A phenylalanine juts from a helix near the start of the NifU-like iron-sulfur cluster biosynthesis protein of Desulfomonile tiedjei. It marks one end of a greasy strip that runs toward charged residues and cysteine-bearing loops, and a 94-residue minibinder was modelled with its second and third helices against this surface. All structures and outcomes here were computed, with nothing measured at the bench.

The target: MDRDKDVFDDLEGMVVEEAKQKYSATVIDHFLNPRNTGIPESFDCYTYMSGICGDTIGIYVGFDNGRIARTGFVTNGCGPTVACSSAITCMVEGATLEEAMSITGKQLIEYLGGLPIENTHCADLAVNTLRGALAKMT

The starting binder: QLTKREILEELFERLDILLERLAEEYENGEDSEELWEEVEEVLRMILEALRDRDDDDITERDFDHMMKRFVDFFRDARQLYRLARRRRRRREQQ

Computed backbone of the complex, before any changes:
């Protein structure tokens, strides 16, 4: 019967259960429910970068009163690349240029609760793309 | 006999067709429970095939891309399903 619970609640549970064998809860959350997707209505800087594997990340950043107020990302990459892009845009909300420039791949991986070794390049790509965009502000 | 990769591609093609039909039904004020049951069945088949990692030649990268395809479809289908359910509940309460 399941009037109050839809079929997609059950399926989401199955996806989460399967993904937990490889990824942290935080990675799974950012993969299933990515934040800041797309290009924001206004922005001050952006860039696109491609990694060795062929994944491309674009990151857009907008400032209000010296702090990051808007972000967006676009990617053609796999799940871990989406999760890293989503997470890094969340990490820099409210940050100054200096604070955002200081974020490392290690800090991004820690924020995500870990990544398999084969996916750590996704974190480096996200950080480098963010830094590349922010460098245009200087 | 079809490979796991070929089976997955056929299942994804079927999902595209089903979602397109369901989107058309929604525009026409229709809500076929049978089509949603088929979507559920196909989604479960894809997830089960992806879970059985040890029996195929699908690379880790191919797996990651197929999982992303699945999640993208899942999110679109979930949104449409919930819109259709909300409209049905309003009609039943009127």
């Amino acid at each position: 019967m399941d009037r109050d619970k839809d079929v997609f609640d059950d399926l989401e549970g199955m996806v989460v259960e399967e993904a937990k064998q490889k990824y942290s809860a935080t990675v799974i959350d950012h993969f299933l429910n990515p934040r800041n997707t797309g290009i924001p209505e206004s922005f001050d800087c952006y860039t696109y970068m491609s990694g060795i594997c062929g994944d491309t990340i674009g990151i857009y950043v907008g400032f209000d009163n010296g702090r990051i107020a808007r972000t967006g990302f676009v990617t053609n990459g796999c799940g871990p690349t989406v999760a890293c892009s989503s997470a890094i845009t969340c990490m820099v909300e409210g940050a100054t240029l200096e604070e955002a420039m200081s974020i490392t791949g290690k800090q991004l991986i820690e924020y995500l609760g870990g990544l398999p070794i084969e996916n750590t390049h996704c974190a480096d790509l996200a950080v480098n793309t963010l830094r590349g965009a922010l460098a245009k502000m200087t | 006999q079809l490979t796991k990769r070929e089976i997955l591609e056929e299942l994804f093609e079927r999902l595209d067709i089903l979602l397109e039909r369901l989107a058309e039904e929604y525009e026409n004020g229709e809500d076929s429970e049978e089509l949603w049951e088929e979507v559920e069945e196909v989604l479960r088949m894809i997830l089960e095939a992806l879970r059985d990692r040890d029996d195929d030649d699908i690379t880790e990268r191919d797996f990651d891309h197929m999982m992303k395809r699945f999640v993208d479809f899942f999110r679109d289908a979930r949104q449409l399903y919930r819109l259709a359910r909300r409209r049905r509940r309003r009609r039943e309460q009127q």

Each variant was built on the current lead and compared with it, beginning with the starting binder.

With R78->L/Y81->W, the modelled interface deteriorated. On the binder's third helix, R78 and Y81 had both rested against that phenylalanine, target F8, and R78 had formed a salt bridge with target E12. Leucine cannot keep that bridge, but the variant had no reliable pose to show what happened.

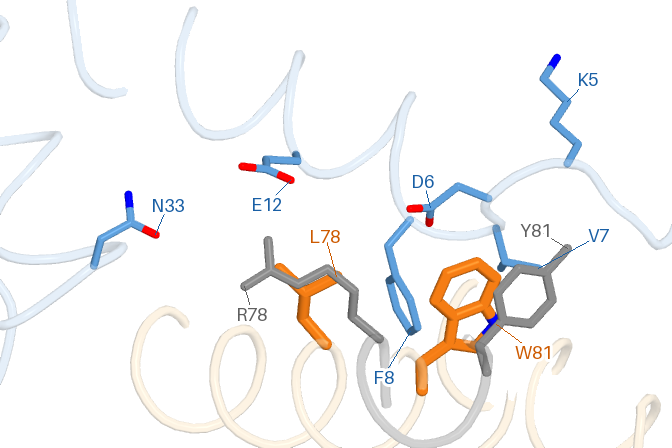
R78->L/Y81->W near target D6, V7, F8 and E12, with old side chains gray, new ones orange and target residues blue. Dashes in these pictures mark polar contacts in a single prediction; the discussion ignores those that don't recur across predictions.

R61->H/F74->S also had a negative predicted effect. Binder R61 had paired with target D55, while F74 had covered target F8, L11 and E12. The new placement was uncertain, though losing either the charge pair or the hydrophobic cover could explain the result.

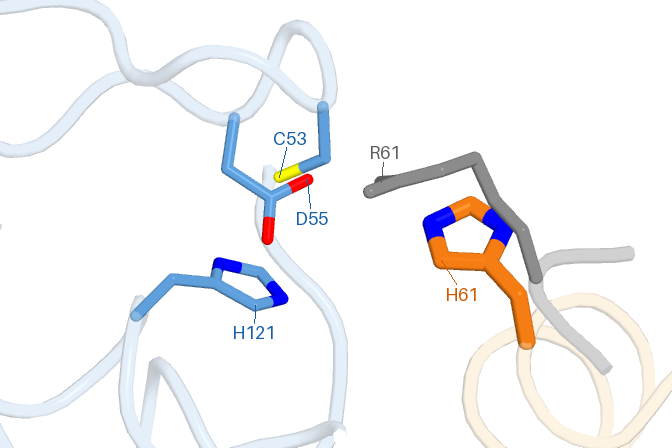
R61->H beside target C53, D55 and H121.

R44->K/E60->S improved the modelled interface and became the current lead. On the second helix, K44 kept the arginine's contacts with target L11 and M14. On the third, E60 had bridged to target K22 but sat close to the like charge of target E118, whereas serine hydrogen-bonded to both. Relief of that repulsion is a plausible cause, although the mutations were not tested apart.

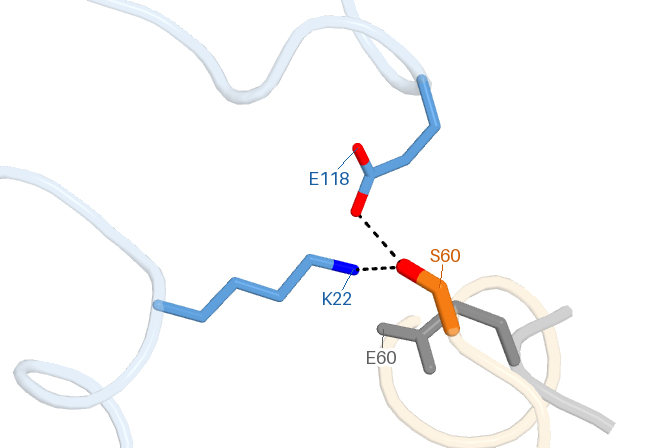
E60->S with target K22 and E118.

L50->M/D64->G made the modelled interaction much weaker, leaving no dependable pose. Binder L50 had only grazed target E18, but D64 had held a salt bridge to target K22 and hydrogen bonds to target Y23 and N119. Glycine offers none of these and tends to destabilize helices.

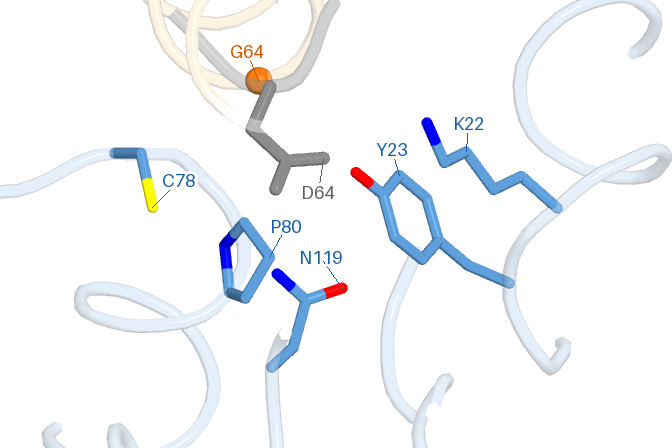
D64->G among target K22, Y23, C78, P80 and N119.

I58->L/F74->M left the prediction about the same and was not kept. Binder loop position 58 had no lasting target contact with either residue. M74 still lay against target F8 and L11, suggesting that a flexible hydrophobic chain could stand in for the ring.

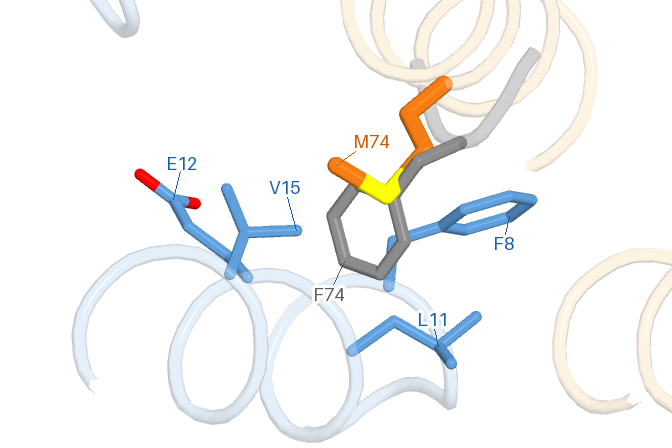
F74->M facing target F8, L11, E12 and V15.

D64->N/R78->K was expected to hurt badly. Asparagine removes the charge that binder D64 had offered target K22, and lysine changes the reach and shape of the group that had met target F8 and E12. With no trustworthy pose, the loss could not be pinned on either.

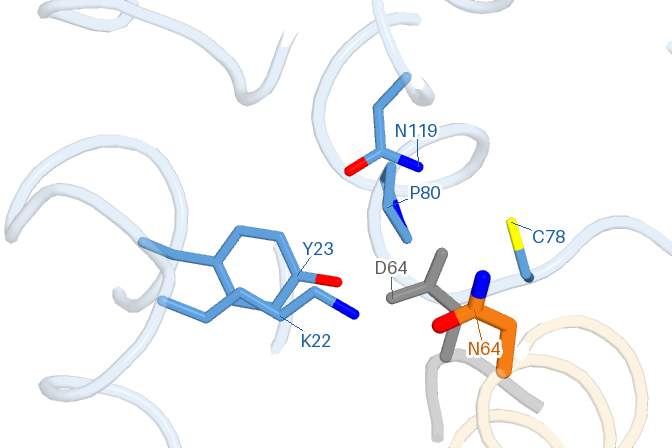
D64->N near target K22, Y23 and N119.

For E40->V/R75->Q, the predicted effect was positive, and both joined the current lead. Binder V40 reached target L11 as well as V7, putting a nonpolar side chain on a nonpolar patch. Q75 replaced the arginine's glancing contacts with a hydrogen bond to the backbone of target L32. Either could have helped.

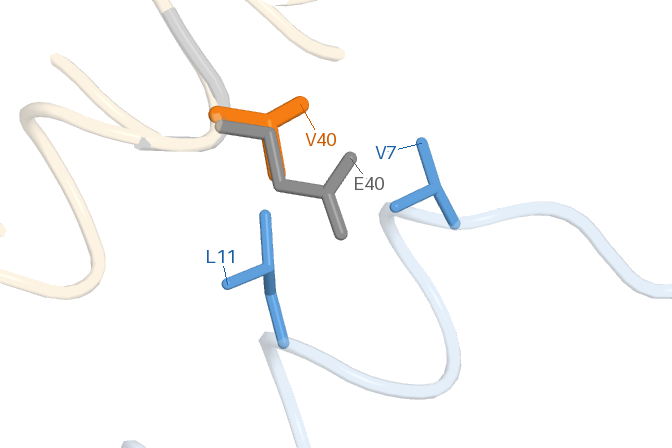
E40->V against target V7 and L11.

The modelled interface deteriorated sharply with L47->F/V71->T. Binder F47 still met target M14, V15 and E18, but T71 lost target L32, and the pose shifted, breaking the bonds from binder S60 to target K22. Extra bulk at 47 or polarity at 71 may have disturbed the fit.

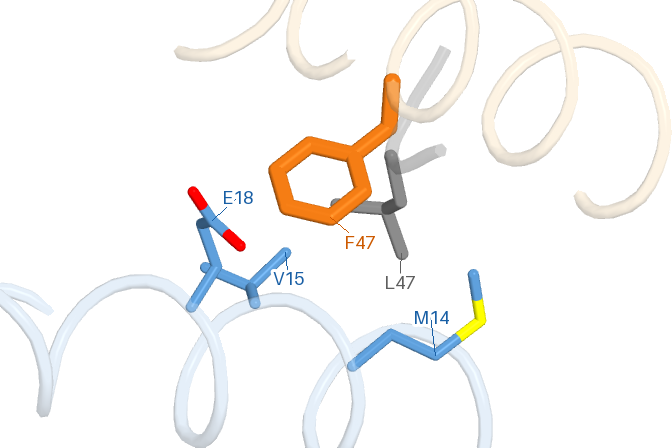
L47->F beside target M14, V15 and E18.

R51->K/F74->R had a strongly negative predicted effect. Binder R51 had formed a salt bridge with target E18, which lysine could in principle preserve. Arginine at 74 would bring a charge to target F8 and L11, the likelier problem, though the complex was too uncertain to confirm it.

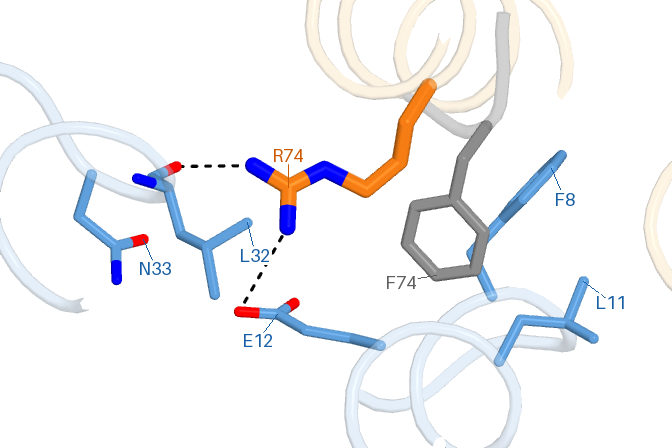
F74->R near target F8, L11, E12 and L32.

The modelled interaction also got far weaker with R51->T/R82->K. Binder T51 touched target E18 without the salt bridge, and K82 lost the arginine's bridges to target D6 and D9. Giving up charge pairs at both ends of that target helix probably mattered.

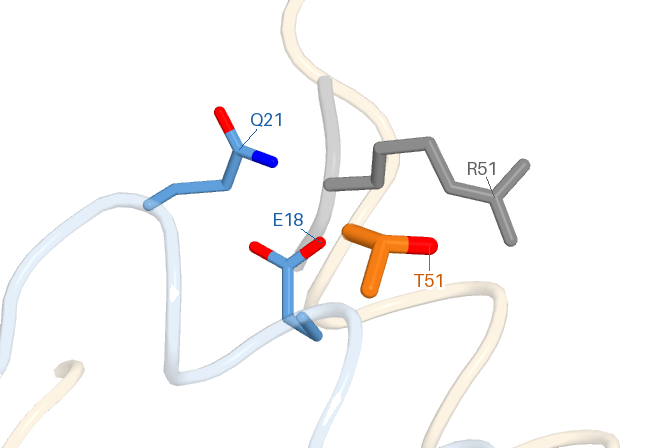
R51->T with target E18 and Q21.

I46->V/F63->Y was expected to help and was carried forward. Binder position 46 made no steady target contact before or after. Y63 kept the ring's packing against target K22 and Y23 and added a hydrogen bond to target E18, making its hydroxyl the more plausible contributor.

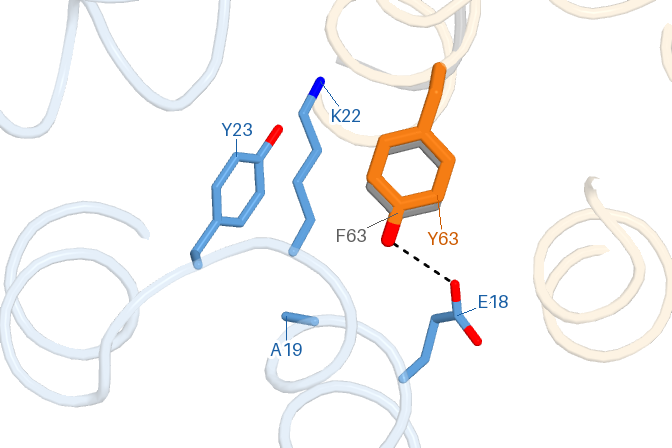
F63->Y among target E18, A19, K22 and Y23.

L50->M/Y63->V weakened the modelled interaction greatly. Binder M50 merely brushed target E18, as leucine had, while V63 lost all the tyrosine's contacts. Valine was presumably too short to span the gap.

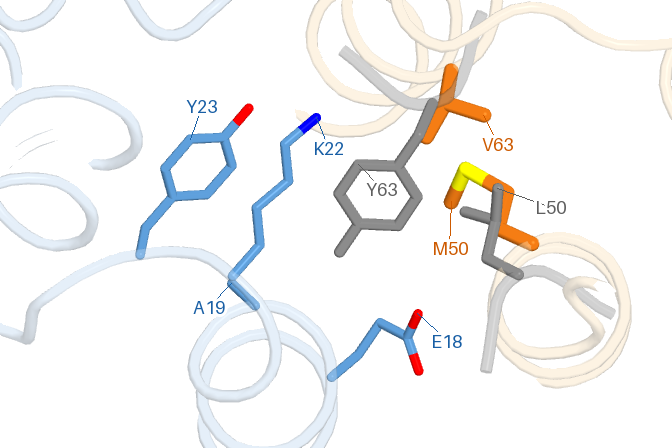
L50->M/Y63->V near target E18, K22 and Y23.

The predicted effect of K68->M/F70->W was negative. Binder M68 stayed on target F31 and V82 but left C78, and W70 reached target L11 as well as V15. Meanwhile binder S60 lost its bonds to target K22, so the added packing may have come at the expense of polar contacts.

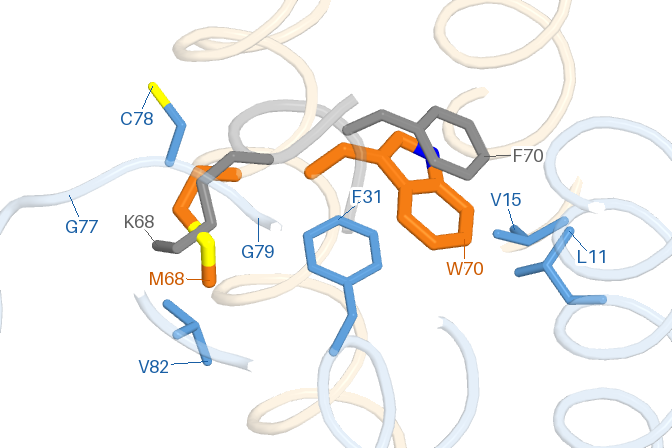
K68->M/F70->W with target L11, V15, F31, C78 and V82.

K44->Q/L50->H was likewise expected to hurt. Binder Q44 kept target M14 but no longer reached target L11, and H50 remained at the fringe of target E18. Lysine's longer hydrocarbon stretch may suit the greasy strip better, though these small changes are only a partial explanation.

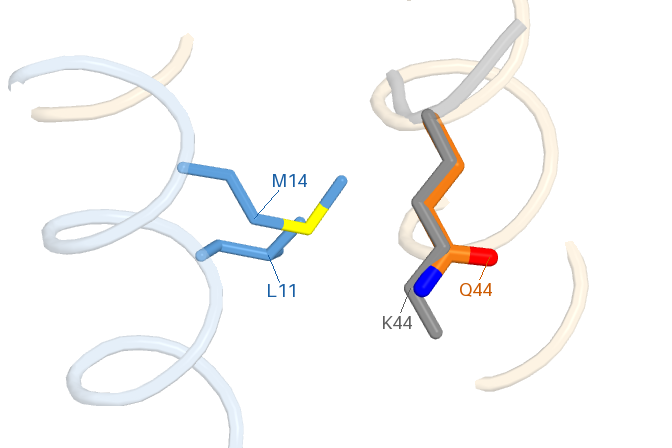
K44->Q beside target L11 and M14.

With R51->A/F70->L, the modelled interaction got stronger, and this variant became the current lead. Binder R51 had by now only skimmed target E18, as did alanine. L70 gave up the contact with target V15, while binder L43 gained one with target L11. Smaller side chains may have let the helices settle, but the contacts do not clearly explain the gain.

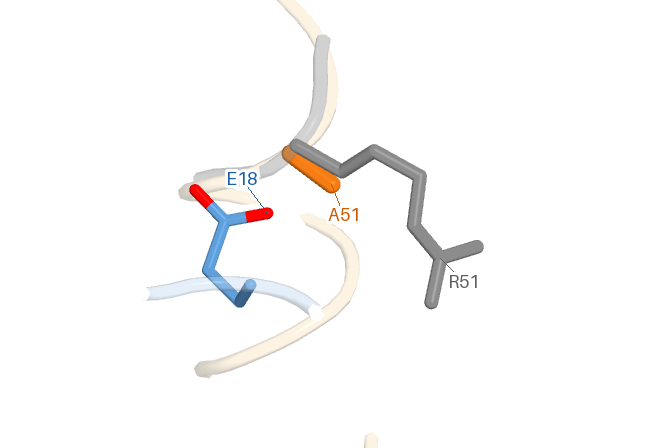
R51->A next to target E18.

K4->A/L11->N, both on the binder's first helix, made no appreciable difference to the prediction and were dropped. Neither position engaged the target before or after, and some extra contacts at binder Y63 brought no evident benefit.

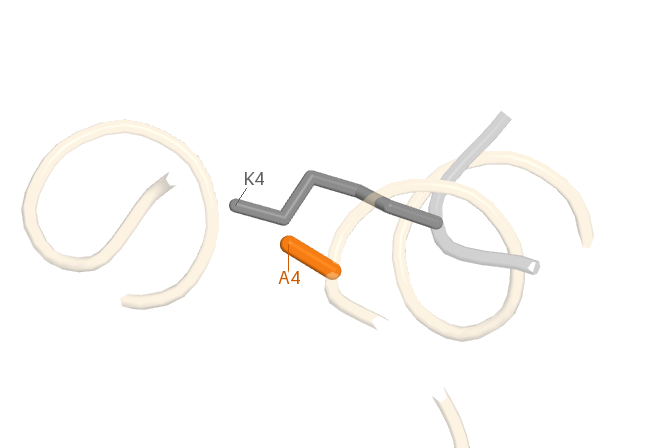
K4->A, with no target residue close enough to draw.

R61->M/M67->Q caused a large deterioration in the modelled interface. Binder M61 lost the arginine's hydrogen bond to the backbone of target C53, and Q67 traded packing on target A19 for hydrogen bonds to target E18. Binder S60 also let go of target K22 and E118, so the new bonds apparently could not make up for the old.

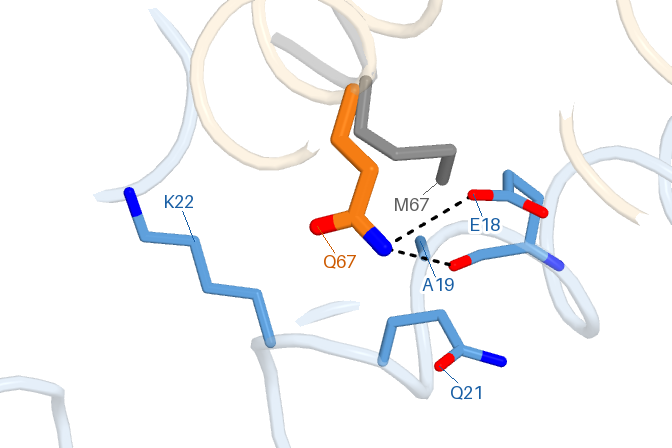
M67->Q near target E18, A19, Q21 and K22, with the old binder laid onto the new pose.

L50->M/Y63->R was expected to hurt a great deal. Binder M50 again hardly met the target, while R63 formed a salt bridge with target E18 but lost the packing on target K22. A charge pair seemed a poor substitute for the ring, although both replacements of Y63 came with L50->M, which was never tested alone.

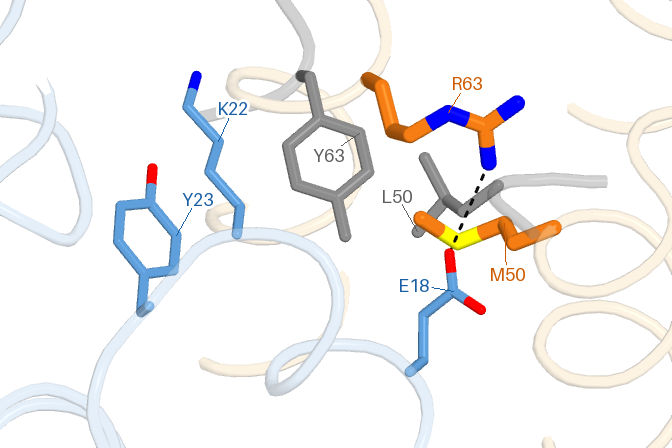
L50->M/Y63->R beside target E18, K22 and Y23.

The best design overall carried E40->V/R44->K/I46->V/R51->A/E60->S/F63->Y/F70->L/R75->Q. Its interface was confidently predicted, and the modelled interaction was far stronger than at the start.

Its sequence: QLTKREILEELFERLDILLERLAEEYENGEDSEELWEEVVEVLKMVLEALADRDDDDITSRDYDHMMKRLVDFFQDARQLYRLARRRRRRREQQ

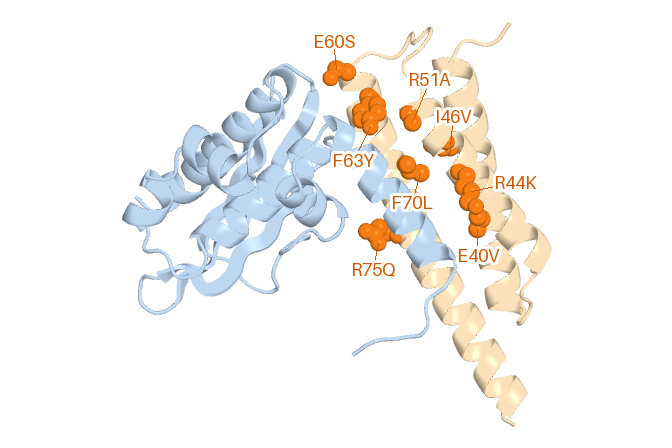
The final complex, with the target pale blue, the binder pale orange and side chains that differ from the start as orange spheres.

Along the target's greasy strip of V7, F8, L11, M14 and V15, the predictions favor nonpolar binder surfaces: valine at 40, leucines at 43 and 47, a long side chain at 44, phenylalanine or methionine at 74, and the rings of W36 and Y81. Binder arginines at 78 and 82 complement the acidic rim of target D6, D9 and E12. Nearby, binder K68 and V71 cover target F31, M67 rests on target A19, and Q75 bonds to the target backbone.

Around target K22, the predictions favor a precise polar arrangement on the binder: a small, neutral hydrogen-bonding residue at 60, tyrosine at 63 and aspartate at 64, with R61 reaching the loop at target C53. Since mutations came in pairs, each preference is an inference. The pattern argues against polar residues at binder positions 67, 71 and 74, extra bulk at 47 and 70, an acid facing target E118, and any loss of the ring at 63 or the charge at 64.